Q: The target is a nucleotidyltransferase from Alphaproteobacteria: MSAKLDLSPLKNSLARLREALEFCNSDRAKGDPRFARFLQGGAIQAFEYSYGLSIKFLQRYLQQHEADPGEVDRLSFNDLVRRGYETGLLAAELVVWKQFRHNRNLSSHAYDENKAREVYKGIPAFLTQAELFYAEVEKRQNAEKES

The starting antibody Fv, numbered sequentially along each chain, is: VH: QVQLQQSDAELVKPGASVKISCKASGYTFTLYAMHWAKQKPEQGLEWIGYIFPYDGDTKYNEKFKGKATLTADKSSSTAYMQLNSLTSEDSAVYFCKRQAPDHWGQGTTLTVSS VL: DIQMTQSPASLSVSVGETVTITCRASENIDNEVAWYQQKQGKSPQLLVYAASKLADGVPSRFSGSGSGTQYSLKINSLQSEDFGSYYCQHTNSLPVTFGGGTRLEIK

Computed backbone of the complex, before any changes:
Amino acid sequence: MSAKLDLSPLKNSLARLREALEFCNSDRAKGDPRFARFLQGGAIQAFEYSYGLSIKFLQRYLQQHEADPGEVDRLSFNDLVRRGYETGLLAAELVVWKQFRHNRNLSSHAYDENKAREVYKGIPAFLTQAELFYAEVEKRQNAEKES
Amino acid sequence: QVQLQQSDAELVKPGASVKISCKASGYTFTLYAMHWAKQKPEQGLEWIGYIFPYDGDTKYNEKFKGKATLTADKSSSTAYMQLNSLTSEDSAVYFCKRQAPDHWGQGTTLTVSS
Amino acid sequence: DIQMTQSPASLSVSVGETVTITCRASENIDNEVAWYQQKQGKSPQLLVYAASKLADGVPSRFSGSGSGTQYSLKINSLQSEDFGSYYCQHTNSLPVTFGGGTRLEIK
């Protein structure tokens, strides 16, 4: 018997991010560069929230399912993500998640147009990996319930 | 266990194209990136790029953009690398590889004869 | 791109000796270094990852160390099966890059 994580905050944040990308690709955005840039700011903000929640839930899930939860609390970012990859929670390798982290750090300087564009370009790949992570945790928690 | 079986050696003429295959088994093909590397005889290794078969996302070493095209066929669990506009500089052994567990294909030797 | 400068390019040693191979990165790579062994005609095999973590099944006479821009692979009490080529690789960012290699030969 294990406590189930409520991933609703992550699910909702990822849905908002997907919607933001759809707005960025809309006909209105294509016809109005200033509006498109404003929409990109919204997508970047949704990315920030979704990234933070993904890392937080990765840590919480490993804490509940590892023999030593205290060890999980002490893992560096590199070791946390490596553990997630090795256990099949994450599909992307550490080098990919380091790019997501770099983009998360860059987003605090998104007033710079080049930095904002760099962050924005990385969002679709992040969304894929975060949705795969969400789905894997939900799959495992549902299997625990039925067993 | 993970197995990566690459296609046979190729002998081709300059200017041609070649498509090297890497058939994967023993794991969920779509959820692990497939990497490709080049090794010229008695020389070091160069990373070419990877493909993530789930959605076809690719990343390339800039040196190989335009030279290499990575694709994957999910139904056959097979990754492909196409090399275009071949020159003698493309003569090498090419490997596919996945990480964790670390597994390499056996290599495919490409000879471009002028 | 991060450049990995590996030395020496070749080394001739006897069984039982201790060997150190080095790699210098052009910038900090946060201990994201792998070391590979490649026997003639074979695929590379992972020895060390994350600078100092030994891959499964690798003998304890192999060890990795370093930080920042400088890293080393050490082989204590060399065995006859250890001859071949060795490569470092950084995995800190894309593109991942390899060192030029070290050919380890029997003296």
């Amino acid at each position: 018997m294990s406590a189930k994580l409520d991933l609703s905050p992550l699910k909702n944040s990822l849905a908002r991010l997907r919607e933001a990308l759809e707005f960025c690709n809309s006909d209105r955005a294509k016809g109005d560069p200033r509006f498109a840039r404003f929409l990109q700011g919204g997508a970047i903000q949704a990315f920030e929230y979704s990234y933070g929640l993904s890392i937080k839930f990765l840590q919480r899930y490993l804490q509940q399912h590892e023999a030593d939860p205290g060890e999980v609390d002490r893992l560096s970012f590199n070791d946390l993500v490596r553990r997630g990859y090795e256990t099949g929670l994450l599909a992307a390798e550490l080098v990919v998640w380091k790019q997501f982290r770099h983009n998360r750090n860059l987003s605090s300087h998104a007033y710079d147009e080049n930095k904002a564009r760099e962050v924005y370009k990385g969002i679709p790949a992040f969304l894929t990996q975060a949705e795969l992570f969400y789905a894997e945790v939900e799959k495992r928690q549902n299997a625990e319930k039925e067993s | 266990q993970v197995q990566l079986q690459q296609s046979d050696a190729e002998l081709v003429k300059p200017g041609a194209s070649v498509k090297i295959s890497c058939k994967a088994s023993g794991y969920t093909f779509t959820l692990y990136a497939m990497h490709w590397a080049k090794q010229k005889p008695e020389q070091g290794l160069e990373w070419i790029g990877y493909i993530f078969p789930y959605d076809g996302d690719t990343k390339y070493n800039e040196k190989f953009k335009g030279k290499a095209t990575l694709t994957a066929d999910k139904s056959s669990s097979t990754a492909y690398m196409q090399l275009n506009s071949l020159t003698s500089e493309d003569s090498a052994v090419y490997f596919c590889k996945r990480q964790a567990p670390d597994h390499w294909g056996q290599g495919t030797t490409l000879t471009v004869s002028s | 791109d991060i450049q990995m400068t590996q030395s020496p390019a070749s080394l001739s040693v006897s069984v039982g000796e201790t060997v150190t191979i080095t790699c210098r990165a052009s910038e900090n790579i946060d201990n994201e270094v792998a070391w590979y062994q490649q026997k003639q005609g074979k695929s590379p095999q992972l020895l060390v990852y994350a600078a100092s973590k030994l891959a499964d099944g690798v003998p304890s006479r192999f060890s990795g160390s370093g930080s920042g821009t400088q890293y080393s692979l050490k082989i204590n009490s060399l065995q006859s099966e250890d001859f071949g080529s060795y490569y470092c690789q950084h995995t800190n960012s894309l593109p991942v890059t390899f060192g030029g290699g070290t050919r380890l030969e029997i003296k």

A: Nothing here is measured in a lab: the structures are predicted, and each effect is judged by how a model rates the interface.

Q: What do light-chain K53Q and N92K do in the first trial?

A: The variant ranks far worse than the start. Light-chain Lys53 originally forms a salt bridge with target Asp79, and light-chain Asn92 hydrogen-bonds to target Lys98. The model cannot place the variant reliably, but losing that bridge and setting lysine against lysine could both hurt.

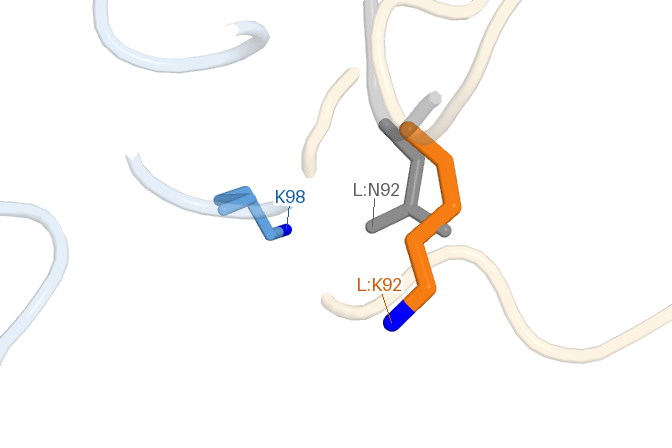
Light-chain N92K near target Lys98, overlaid on the earlier pose, with the old side chain gray, the new one orange and target residues blue. Throughout, dashed lines are the polar contacts of just the one model drawn; the text follows the consensus of the predictions, so the two can differ.

Q: What about heavy-chain A33K with light-chain L94K?

A: Predicted affinity decreases sharply. Beforehand, heavy-chain Ala33 grazes target Glu93 and light-chain Leu94 rests against target Val95. Afterwards the antibody sits differently, with both lysines engaging target Glu86 and Lys33 hydrogen-bonding to the target's Tyr85 backbone. These contacts apparently cannot replace the original fit.

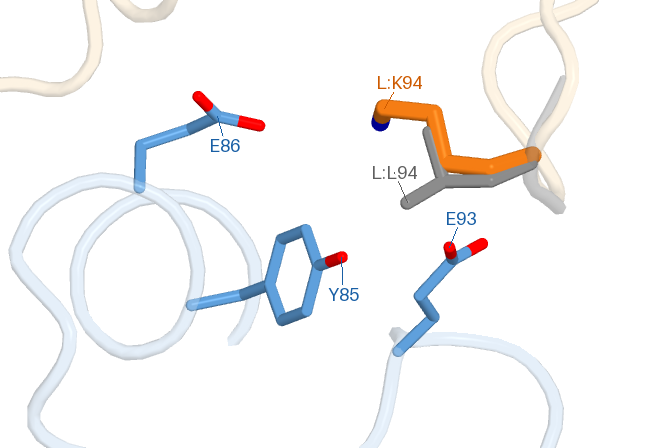
Light-chain L94K with target Tyr85, Glu86 and Glu93, the old binder overlaid on the new pose.

Q: And heavy-chain A100T with light-chain L94E?

A: This scores far below the start. Nonpolar contacts with target Tyr85 and Val95 give way to another binding arrangement, where the threonine meets target Gln99 and the glutamate pairs with target Arg117. Either charge may be a poor substitute for light-chain Leu94, though neither is tested alone.

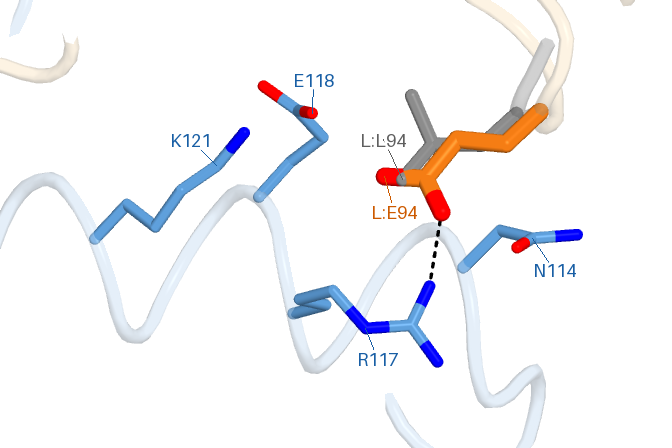
Light-chain L94E with target Arg117 and its neighbours, the old binder overlaid on the new pose.

Q: How do heavy-chain L31S and Y54D fare?

A: By the model, binding is much less likely. Both original residues lie against target Leu132, and the tyrosine also covers target Thr128. No dependable structure emerges, but smaller polar side chains would plausibly leave this patch uncovered.

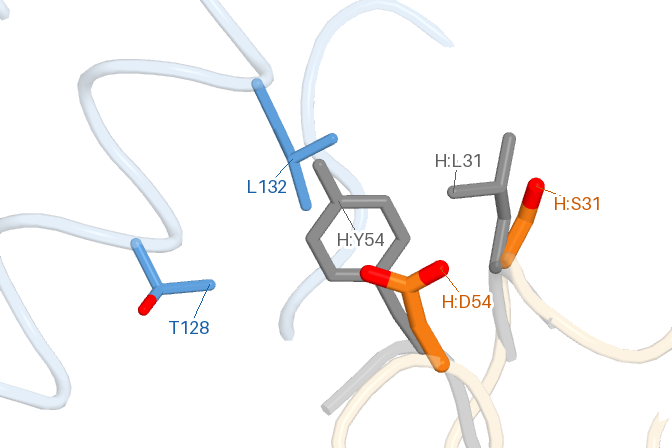
Heavy-chain Y54D and L31S near target Thr128 and Leu132, overlaid on the earlier pose.

Q: What happens with heavy-chain F52Y and light-chain D30E?

A: The design ranks worse. The tyrosine keeps phenylalanine's contacts with target Gln129 and Leu132 but loses Ala91, while heavy-chain Leu31 leaves target Leu132. The glutamate retains aspartate's links to target Asn78 and Lys98 and adds a salt bridge to Arg101. The lost packing may outweigh that extra charge pair.

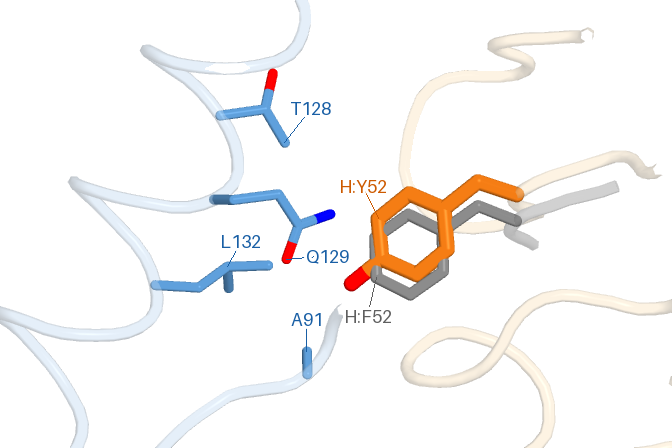
Heavy-chain F52Y among target Ala91, Thr128, Gln129 and Leu132.

Q: And heavy-chain F52L with light-chain L94G?

A: Together they are expected to hurt badly. Leucine replaces the ring lying against target Ala91, Gln129 and Leu132, and glycine removes the side chain meeting target Val95. The variant's placement is uncertain, so lost hydrophobic contact is only an inference.

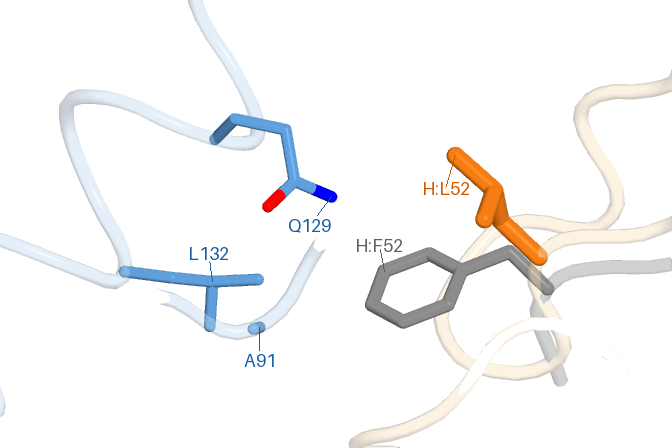
Heavy-chain F52L beside target Ala91, Gln129 and Leu132.

Q: What comes of light-chain E32Q and S93N?

A: They rank far below the start. Light-chain Glu32 ordinarily bridges to target Arg82, hydrogen-bonds to target Asn78 and leans on target Leu94, whereas light-chain Ser93 only brushes target Val95. The new contacts are unclear, but neutral glutamine cannot preserve a salt bridge.

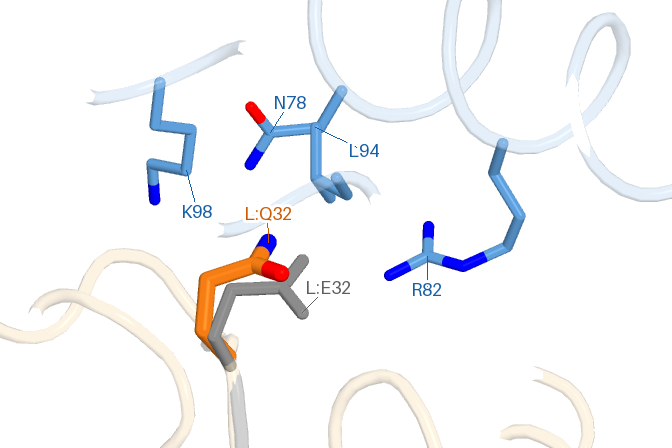
Light-chain E32Q near target Asn78, Arg82, Leu94 and Lys98, overlaid on the earlier pose.

Q: How about heavy-chain Y54N with light-chain E32L?

A: Predicted affinity falls steeply, and the model settles on no trustworthy arrangement. Asparagine lacks the ring that covers target Thr128 and Leu132, while leucine cannot make glutamate's polar bonds to target Asn78 and Arg82. Either loss could be responsible.

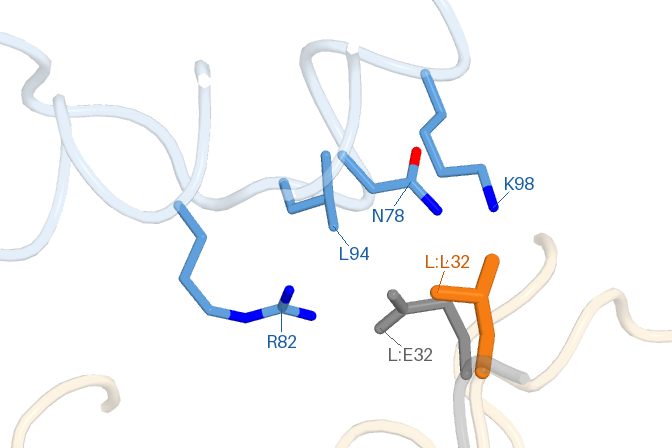
Light-chain E32L near target Asn78, Arg82, Leu94 and Lys98, overlaid on the earlier pose.

Q: What do heavy-chain L31R and light-chain S93V do?

A: This variant ranks better and becomes the incumbent, so both substitutions carry forward. Where the leucine touched target Leu132, arginine lies against target Ala91 and hydrogen-bonds to the target's Gly88 backbone. Its length and hydrogen-bond donors seem suited to reaching there. The valine, like the serine, only skims target Val95, but the two contributions cannot be separated.

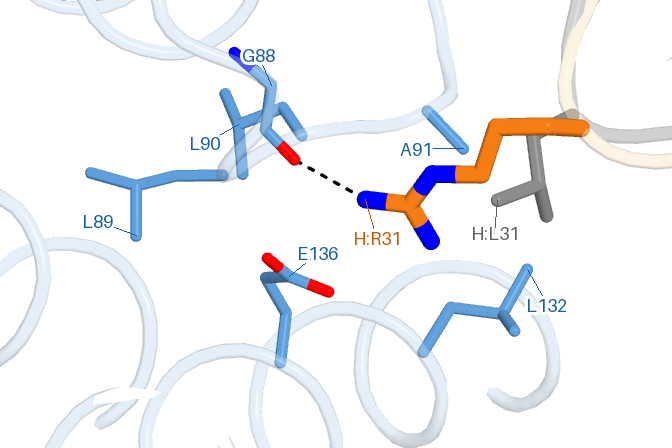
Heavy-chain L31R with target Gly88, Ala91, Leu132 and nearby residues.

Q: What follows from heavy-chain F52Q and light-chain Y49D?

A: The pair scores far below the incumbent. Glutamine makes only glancing contact where phenylalanine fitted against target Ala91, Gln129 and Leu132. In the light-chain framework, aspartate turns tyrosine's packing against target Arg82 into a salt bridge. Meanwhile, light-chain Lys53 switches from target Asp79 to Glu86, and light-chain Asp30 loses its bond to target Asn78. New charge pairs again seem insufficient compensation.

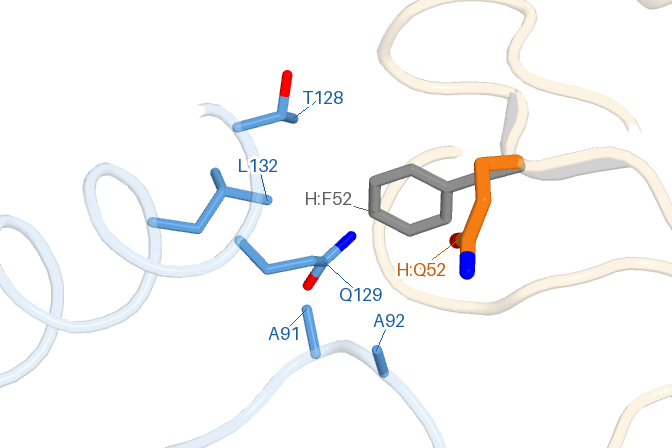
Heavy-chain F52Q with target Ala91, Ala92, Gln129 and Leu132.

Q: And heavy-chain Y50N with light-chain E32D?

A: Binding becomes much less likely, by the model. Heavy-chain Tyr50 covers target Val96, but asparagine finds no lasting partner. The shorter light-chain Asp32 keeps the bridge to target Arg82 and adds one to Lys98, yet loses target Leu94. Heavy-chain His35 and light-chain Tyr49 also lose packing, suggesting a looser fit overall.

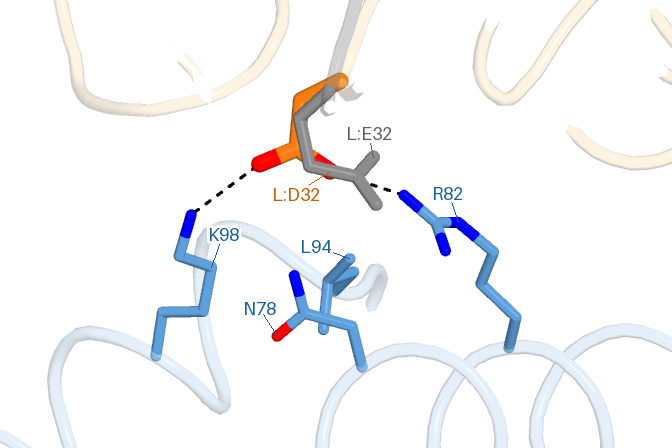
Light-chain E32D among target Asn78, Arg82, Leu94 and Lys98.

Q: How do heavy-chain A33V and D102P compare with the incumbent?

A: They rank far worse. Heavy-chain position 33 trades a faint contact with target Glu93 for one with Ala91, and heavy-chain position 102 has no stable target partner either way. Heavy-chain Arg31 shifts from target Ala91 to Glu136. The contacts do not explain so large a drop, though proline might distort the CDR-H3 loop.

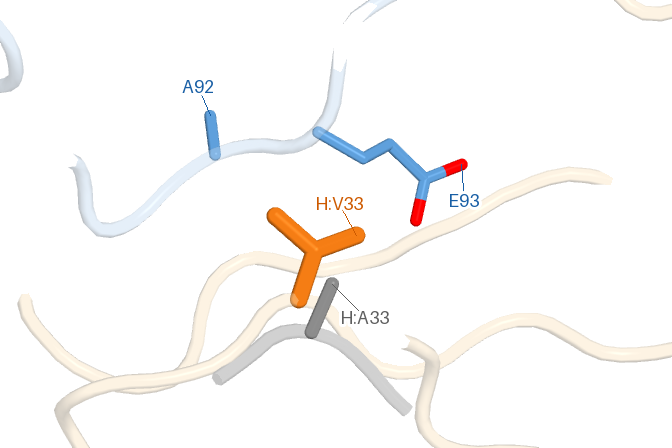
Heavy-chain A33V beside target Ala92 and Glu93.

Q: What about heavy-chain R31L with light-chain V96R?

A: A large decrease in affinity is predicted. The reversion removes the arginine that reaches target Gly88 and Ala91, while light-chain Val96 has no consistent target contact to lose. Without a reliable structure the cause stays open, though a bulky charge replacing that valine might disturb the antibody's own packing.

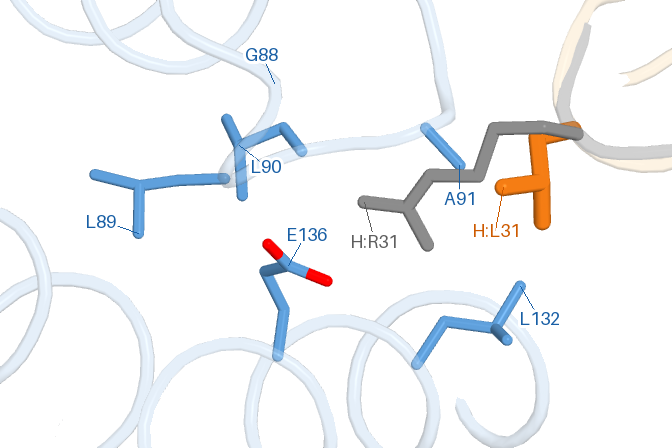
Heavy-chain R31L near target Gly88, Ala91 and Leu132, overlaid on the earlier pose.

Q: And heavy-chain R31L with heavy-chain F52L?

A: That also scores far below the incumbent. Heavy-chain Leu31 returns to target Leu132, giving up Gly88 and Ala91, while heavy-chain Leu52 scarcely reaches target Gln129. Every trial replacing heavy-chain Phe52 so far ranks worse, suggesting that its plain aromatic ring fits especially well, although each includes another substitution.

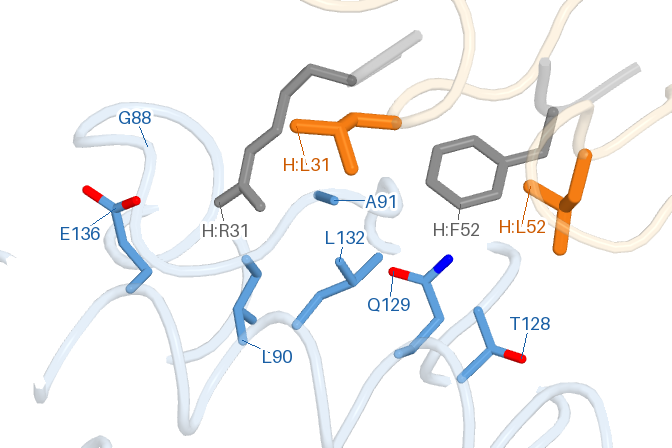
Heavy-chain R31L and F52L with target Gly88, Ala91, Gln129 and Leu132.

Q: What happens with heavy-chain A33H and Q99P?

A: Predicted affinity increases, and both substitutions join the incumbent. Where alanine merely grazed target Glu93, histidine nestles against target Ala92 and Val96, perhaps filling spare room. Proline keeps glutamine's contact with target Glu93, and the backbone hydrogen bond to target Tyr85 passes from heavy-chain position 99 to Ala100. Heavy-chain Phe52 and Asp55 gain packing against target Thr128, though some is lost at target Tyr85 and Glu93. Neither substitution can take sole credit.

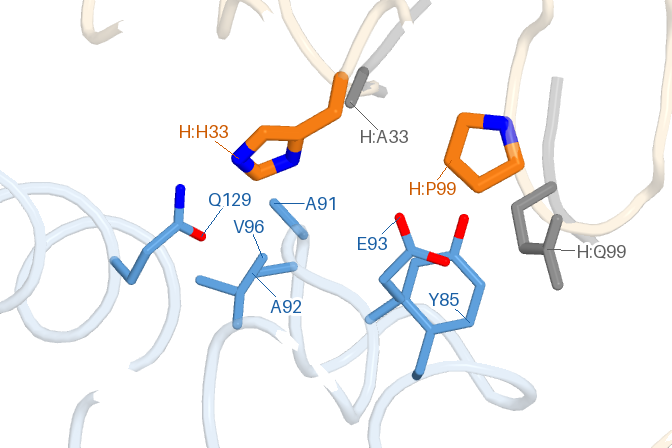
Heavy-chain A33H and Q99P with target Tyr85, Ala92, Glu93 and Val96.

Q: How about heavy-chain A100V with light-chain E32Y?

A: These rank worse than the incumbent. Valine preserves alanine's backbone bond to target Tyr85. Tyrosine still contacts target Asn78, Arg82 and Leu94, but offers Arg82 a hydrogen bond in place of glutamate's salt bridge. Heavy-chain His35 also loses its bond to target Glu93, and either loss may matter.

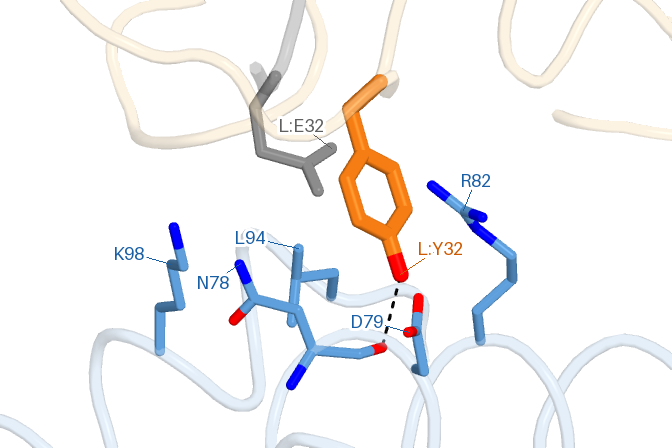
Light-chain E32Y among target Asn78, Arg82, Leu94 and Lys98.

Q: Which design is best overall?

A: The one carrying heavy-chain L31R, A33H and Q99P with light-chain S93V. It ranks far better than the start, and its interface is confidently predicted. Its sequence is: VH: QVQLQQSDAELVKPGASVKISCKASGYTFTRYHMHWAKQKPEQGLEWIGYIFPYDGDTKYNEKFKGKATLTADKSSSTAYMQLNSLTSEDSAVYFCKRPAPDHWGQGTTLTVSS VL: DIQMTQSPASLSVSVGETVTITCRASENIDNEVAWYQQKQGKSPQLLVYAASKLADGVPSRFSGSGSGTQYSLKINSLQSEDFGSYYCQHTNVLPVTFGGGTRLEIK

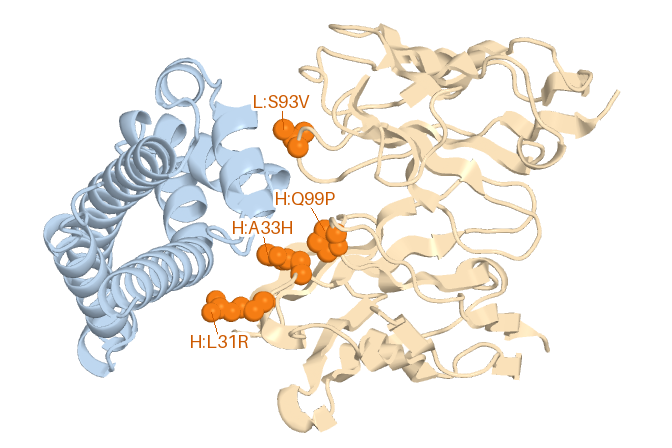
The whole final complex, with the target pale blue, the binder pale orange and side chains that differ from the start as orange spheres.

Q: What does this target want from a binder?

A: Substitutions always come in pairs here, so individual preferences are inferred. The predictions favor aromatic heavy-chain residues: Tyr50 against target Val96, and Phe52 and Tyr54 over target Thr128 and Leu132. They also favor heavy-chain His33 with Pro99 along the target's Ala91 to Glu93 loop, supported by hydrogen bonds from heavy-chain His35 to target Glu93, heavy-chain Asp55 to target Thr128, and the heavy-chain Ala100 backbone to target Tyr85. Heavy-chain Arg31 and light-chain Val93 are favored together, though neither is a main contact in the final complex.

On the light-chain side, the predictions favor acidic Asp30 and Glu32 facing target Asn78, Arg82 and Lys98, neutral polar Asn92 beside target Lys98, and hydrophobic Leu94 against target Val95. They disfavor shrinking the aromatics, replacing light-chain Glu32, putting a charge or glycine at light-chain position 94, and trading close packing for extra salt bridges.